# Editing a minibinder against a cupin type-2 domain-containing protein

The target is a cupin type-2 domain-containing protein from Thermotogota, or possibly one domain of it.

Target sequence: MKIIVRKPDEVPVVRYDNPEKAWKVTKRVMVGEKEGARHFVTRVFTIEPGGYTPKHTHPWEHEILVIKGKGTVFTEEGDREVEPGTALFVPPGSVHQLSNRSDENFVFACVVPMEGET

Starting binder sequence: MERFFELANRALELAKDDELLEDALAVAEEMLAFAERVVAANPGLTADERYVLVGSSETYVRYYKLRIKRYRREQRERRSGGPAARRARRQ

Predicted starting complex, target first:
Amino acid sequence: MKIIVRKPDEVPVVRYDNPEKAWKVTKRVMVGEKEGARHFVTRVFTIEPGGYTPKHTHPWEHEILVIKGKGTVFTEEGDREVEPGTALFVPPGSVHQLSNRSDENFVFACVVPMEGET
Amino acid sequence: MERFFELANRALELAKDDELLEDALAVAEEMLAFAERVVAANPGLTADERYVLVGSSETYVRYYKLRIKRYRREQRERRSGGPAARRARRQ
């Protein structure tokens, strides 16, 4: 087996532009099932200024690491501002949303279990 | 909303045991039915509130269906000596 190395510019981009769900969001599935991963999928998301992910809950966890820019995380205890190097653990069942209230792109890595990449 | 999260948490607890995944799916389906009734009875809900209820419930149902398919496939592969079992033996 060989180590798989992929750069963002080598990975297809999926764009989400539905204001009722995900707005001004792009997703790159950096490594996952197609590369031979069996347990986890690593995605990189970019949220443009004014964009957001859905506010929702799901039965899998996220492990998130902020790469670039500034963002806001909705939690049931209140919004939290995040910056590069910040890590988030989103437990199964927690209501969450990530949004970009700044004037620059907000970029984060998001690791989920295989069944959470849908 | 209290009952919605009670059902979600029950599904999560059941799903800790792969043998109970069909029970977790049944609870997720009950969760979806409840969410649909609440949305129908409350036209003043915001888009976010509707999505948290119905959108999330649909996700729970879809997720447990995928978990069940994977679990059943893995069980069949273990009994038949499928590719995963052959690779494990070669280690």

The structures and effects described here are computed predictions, with no binding measurements behind them.

## Ala8Arg

For binding to the target, Ala8Arg is predicted to be beneficial. Ala8, in the binder's first helix, makes no lasting contact with the target. Arginine reaches across to target Gly93, lying against it and hydrogen bonding to its backbone. Glycine leaves its backbone accessible, which probably suits a long hydrogen bond donor. This variant becomes the incumbent, the best design so far and the basis for the next edit.

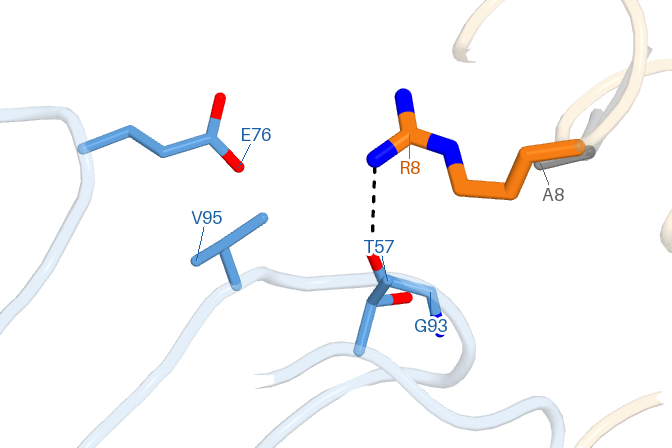
Ala8Arg near target Thr57, Glu76, Gly93 and Val95, with the old side chain in gray, the new one in orange and target residues in blue. In every panel, a dashed line is a polar contact in that particular model; some don't hold up in repeat predictions, and the text doesn't count them.

## Leu20Lys

Leu20Lys is predicted to be inconsequential for binding. The position lies in a binder loop, where neither leucine nor lysine engages the target, so the added charge has no partner across the interface. The incumbent stays.

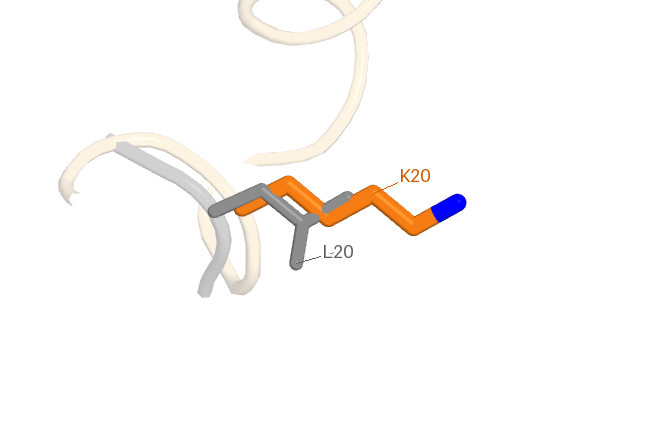
Leu20Lys, with no target residue close enough to draw.

## Arg37Glu

Arg37Glu in the binder is expected to leave affinity for the target intact. Neither side chain reaches the target from this site in the second helix, which probably explains why even a charge reversal is tolerated. The edit is not kept.

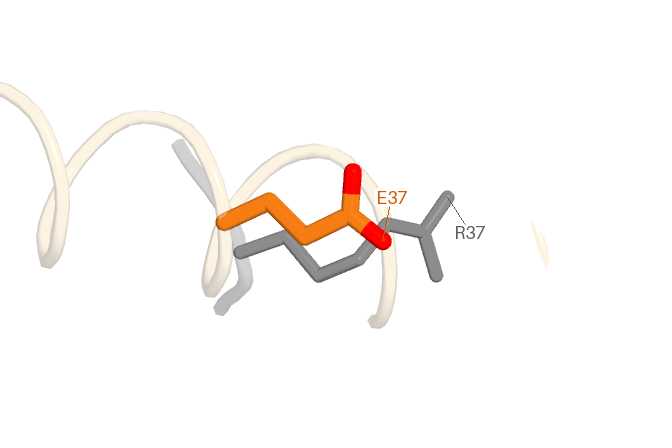
Arg37Glu, with no target residue in range.

## Arg70Glu

For binding to the target, Arg70Glu is predicted to be severely detrimental. Arg70, in the binder's third helix, forms a salt bridge with target Glu115 and a hydrogen bond to the backbone of target Arg38. Glutamate can replace neither interaction and would bring a negative charge toward Glu115, a likely source of repulsion. The variant cannot be placed on the target reliably, so its contacts are unknown. The incumbent keeps Arg70.

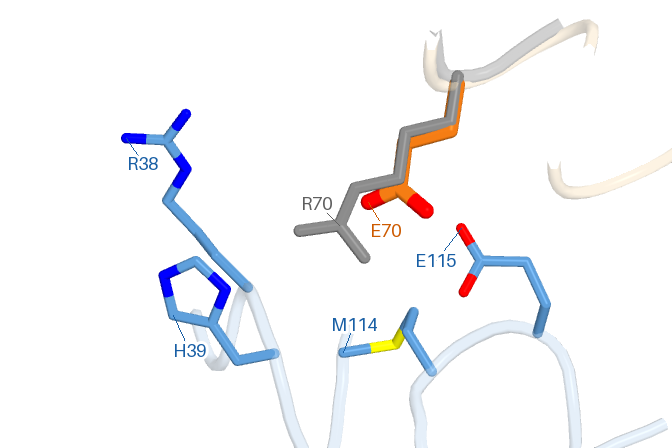
Arg70Glu, overlaid on the earlier design's pose, with target Arg38, His39, Met114 and Glu115.

## Tyr60Glu

Tyr60Glu is predicted to do great harm to binding. Binder Tyr60, in the third helix, lies along target loop residues Thr57, His58 and Pro59 and hydrogen bonds to Thr57. Glutamate retains only the contact with Pro59. The penalty may come from the charge itself, since a carboxylate is costly to shield from water without a compensating partner. The variant is discarded.

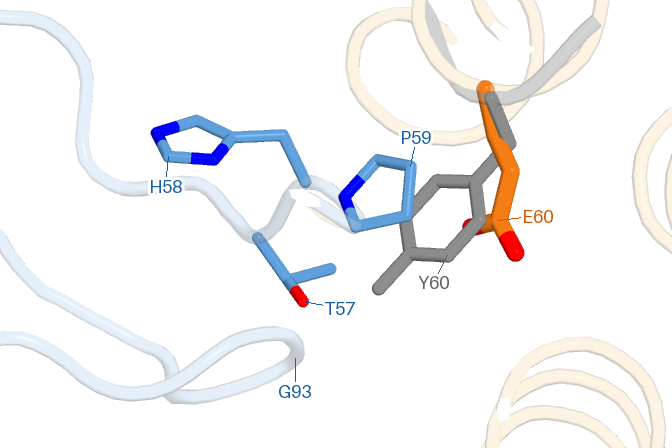
Tyr60Glu beside target Thr57, His58, Pro59 and Gly93.

## Val38Tyr + Ala41Asn

Val38Tyr + Ala41Asn in the binder is expected to raise affinity for the target. Both positions belong to the second helix, and neither has a steady contact with the target before or after the change. The contacts therefore do not explain the gain, and neither edit can be credited alone. Both join Arg8 in the new incumbent.

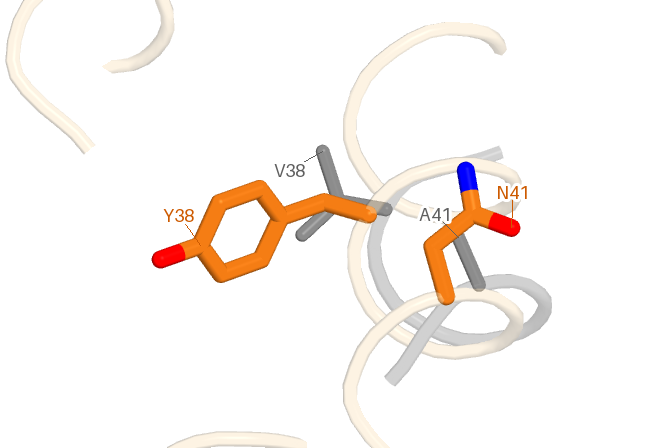
Val38Tyr + Ala41Asn, with no target residue near enough to show.

## Tyr51Trp

For binding to the target, Tyr51Trp is predicted to be detrimental. Tyr51, in the binder's third helix, rests against target Lys21, Pro54 and His56. Tryptophan touches the same residues, and binder Ala47 gains a contact with target Glu20, so no lost contact accounts for the decline. The larger ring may simply fit this surface less well. Tyr51 is retained.

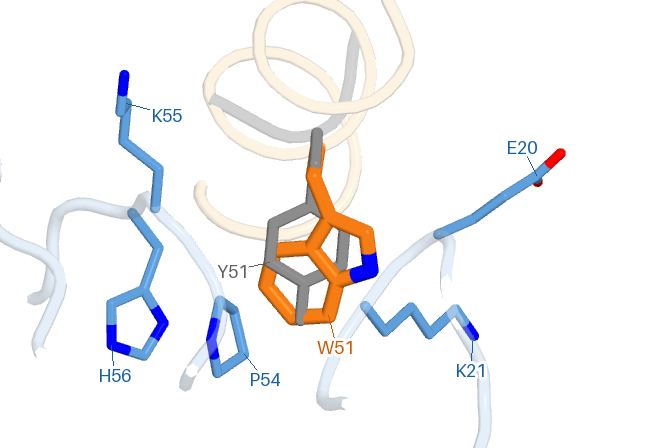
Tyr51Trp among target Glu20, Lys21, Pro54, Lys55 and His56.

## Ala84Gly

Ala84Gly is predicted to be of no consequence for binding. Glycine generally weakens helices, but this position in the binder's fourth helix stays clear of the target with either residue. The incumbent is unchanged.

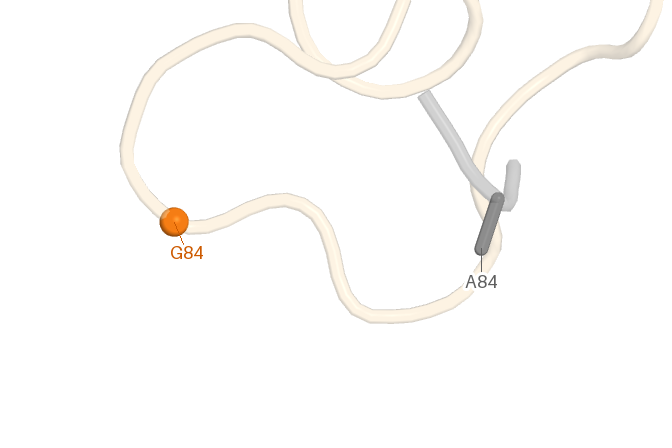
Ala84Gly, with the old binder overlaid on the new pose and no target residue in range.

## Leu66Met

Leu66Met in the binder is expected to leave affinity essentially where it is. Leu66, in the third helix, only grazes target Glu115, whereas the flexible methionine settles against it. A nonpolar side chain can cover the glutamate's methylene groups but cannot pair with its charge, which may be why the added contact brings no clear gain. Leu66 stays.

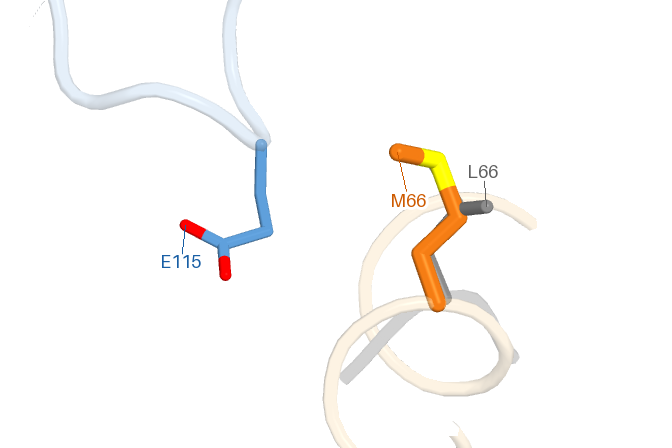
Leu66Met next to target Glu115.

## Tyr60Phe + Arg62Lys

For binding to the target, Tyr60Phe + Arg62Lys is predicted to be strongly detrimental. Phenylalanine preserves the packing on target Thr57, His58 and Pro59 but, lacking a hydroxyl, loses the hydrogen bond to Thr57. At binder position 62, also in the third helix, lysine brushes target Thr118 as lightly as arginine does. The missing hydrogen bond is the visible difference, but the penalty cannot be assigned to either edit alone. Neither is carried forward.

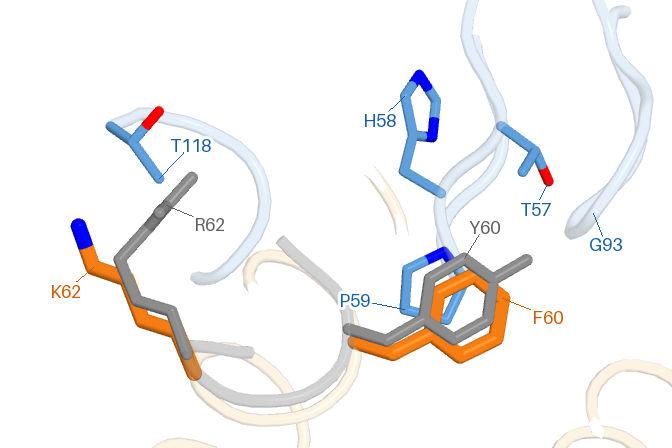
Tyr60Phe + Arg62Lys with target Thr57, His58, Pro59, Gly93 and Thr118.

## Phe5His + Val52Glu

Phe5His + Val52Glu is predicted to be harmful to binding. In the binder's first helix, histidine loses the slight contact that Phe5 has with target Val95. In the third helix, Val52 sits against target Lys55, while glutamate only skims Lys55, Thr57 and Val95. Binder Asp48 also loses its packing and salt bridge with Lys55, although Ala47 gains contact with target Glu20.

An acid near a lysine might seem attractive, yet Glu52 forms no salt bridge. Disruption around Lys55 is a plausible cause of the decline, though Phe5His may contribute. The incumbent stands.

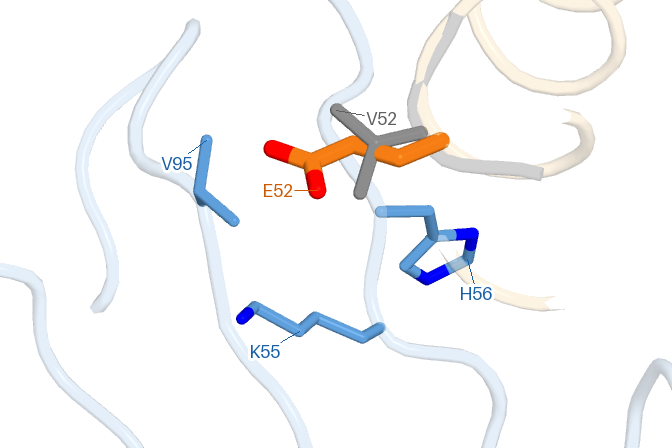
Val52Glu near target Lys55, His56 and Val95.

## Thr59Ser

Thr59Ser in the binder is expected to raise affinity for the target. Both threonine and serine lie against target Trp60 from the third helix, and the contacts change elsewhere. Binder Arg50 gains a salt bridge with target Glu20, Ala47 meets the same glutamate, and Arg62 settles onto target Thr118. Binder Asp48 loses its packing on target Lys55 but keeps the salt bridge.

Removing a methyl group beside the bulky tryptophan may let the helix seat more favorably along its length. This variant becomes the incumbent.

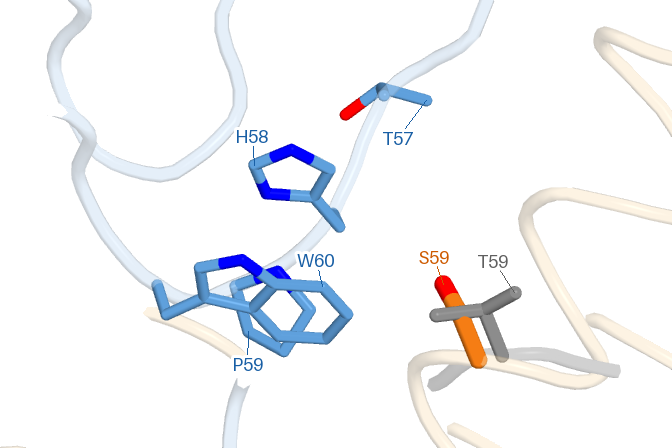
Thr59Ser beside target Thr57, His58, Pro59 and Trp60.

## Tyr60Thr

For binding to the target, Tyr60Thr is predicted to be neutral. Threonine touches only target Pro59, giving up the packing on Thr57 and His58 and the hydrogen bond to Thr57, while binder Arg67 gains contact with target Glu115.

Glutamate loses the same contacts at great predicted cost, so neither the ring nor its hydrogen bond is indispensable in every setting. Threonine's lack of charge may matter, as may the presence of Ser59, which the earlier variants at this position lack. The incumbent keeps Tyr60.

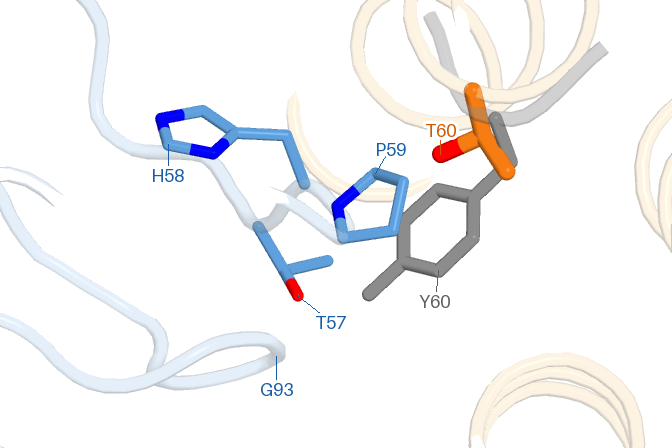
Tyr60Thr with target Thr57, His58, Pro59 and Gly93.

## Leu66Phe

Leu66Phe is predicted to harm binding. In the current incumbent, Leu66 rests against target Glu115, and phenylalanine does too, so the contacts do not reveal the cause. Since methionine is tolerated, the rigid bulk of the ring may be what suits this site poorly. The edit is dropped.

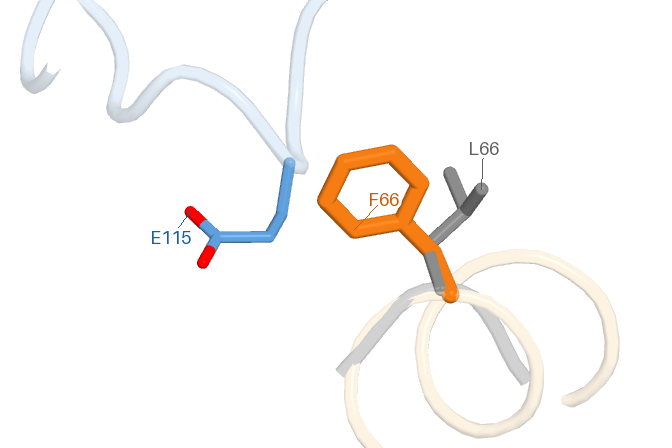
Leu66Phe next to target Glu115.

## Tyr64Trp

Tyr64Trp in the binder is expected to leave affinity for the target intact. Either ring, projecting from the third helix, lies against target Pro59, a common pairing for aromatic side chains. In the variant, binder Tyr63 also meets target Gly116, and binder Arg67 and Arg70 gain packing on target Glu115. These extra contacts yield no clear predicted advantage, and Tyr64 stays.

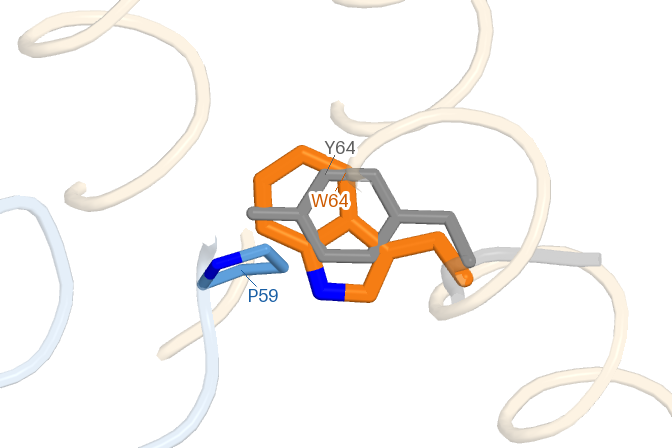
Tyr64Trp beside target Pro59.

## Leu66Ile

For binding to the target, Leu66Ile is predicted to be neutral. Isoleucine maintains leucine's contact with target Glu115, and binder Arg70 gains packing on that residue. Together with the methionine and phenylalanine variants, this suggests that the site accepts nonaromatic side chains of about leucine's size. The incumbent is retained.

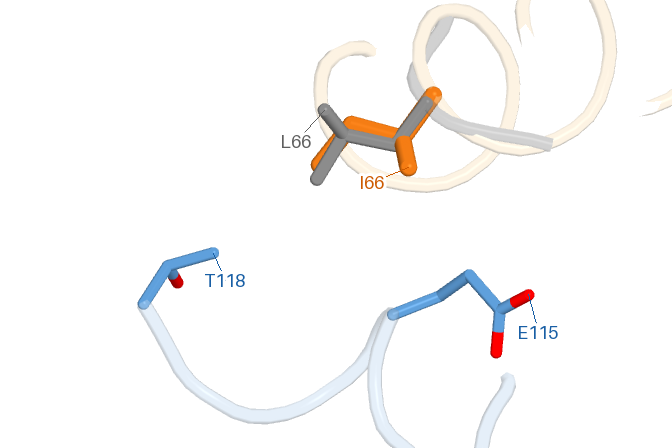
Leu66Ile near target Glu115 and Thr118.

## The final design

The best design carries Ala8Arg + Val38Tyr + Ala41Asn + Thr59Ser. It is predicted to bind far better than the starting design, and its interface is modelled with confidence.

Final binder sequence: MERFFELRNRALELAKDDELLEDALAVAEEMLAFAERYVANNPGLTADERYVLVGSSESYVRYYKLRIKRYRREQRERRSGGPAARRARRQ

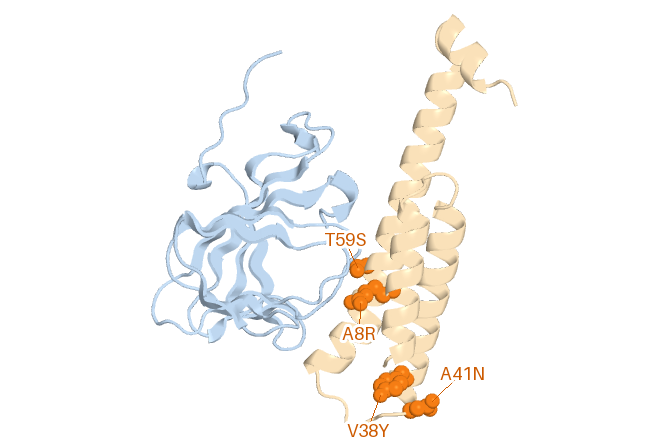
The final complex, with the target in pale blue, the binder in pale orange and side chains that differ from the start as orange spheres.

## What this target wants from a binder

The predictions favor a helix laid along the target loop from Pro54 to Trp60, with charged partners at both ends. At one end, binder Arg70 pairs with target Glu115 and bonds to the backbone of target Arg38. At the other, binder Asp48 pairs with target Lys55 and binder Arg50 with target Glu20, although edits to these binder residues are untested.

Between the ends, the predictions favor tyrosine over tryptophan at binder position 51, a small serine at 59 against target Trp60, and leucine, isoleucine or methionine at 66. Position 60 accepts tyrosine or, alongside Ser59, threonine, and position 64 accepts tyrosine or tryptophan. Binder Val52 covers target Lys55, Ser56 bonds to the backbone of target Thr57, Arg62 bonds to that of target Glu115, and Tyr63 spans target Pro59, Trp60 and Glu115.

From the first helix, a long donor such as Arg8 is favored for reaching target Gly93, while Leu12 covers target Pro59 and Pro92. Away from the interface, binder Tyr38 and Asn41 are favored as a pair, for reasons that remain unclear.

The predictions argue most strongly against glutamate at binder position 60 or 70 and against Tyr60Phe + Arg62Lys. They also disfavor added aromatic bulk at 51 or 66, and Phe5His + Val52Glu.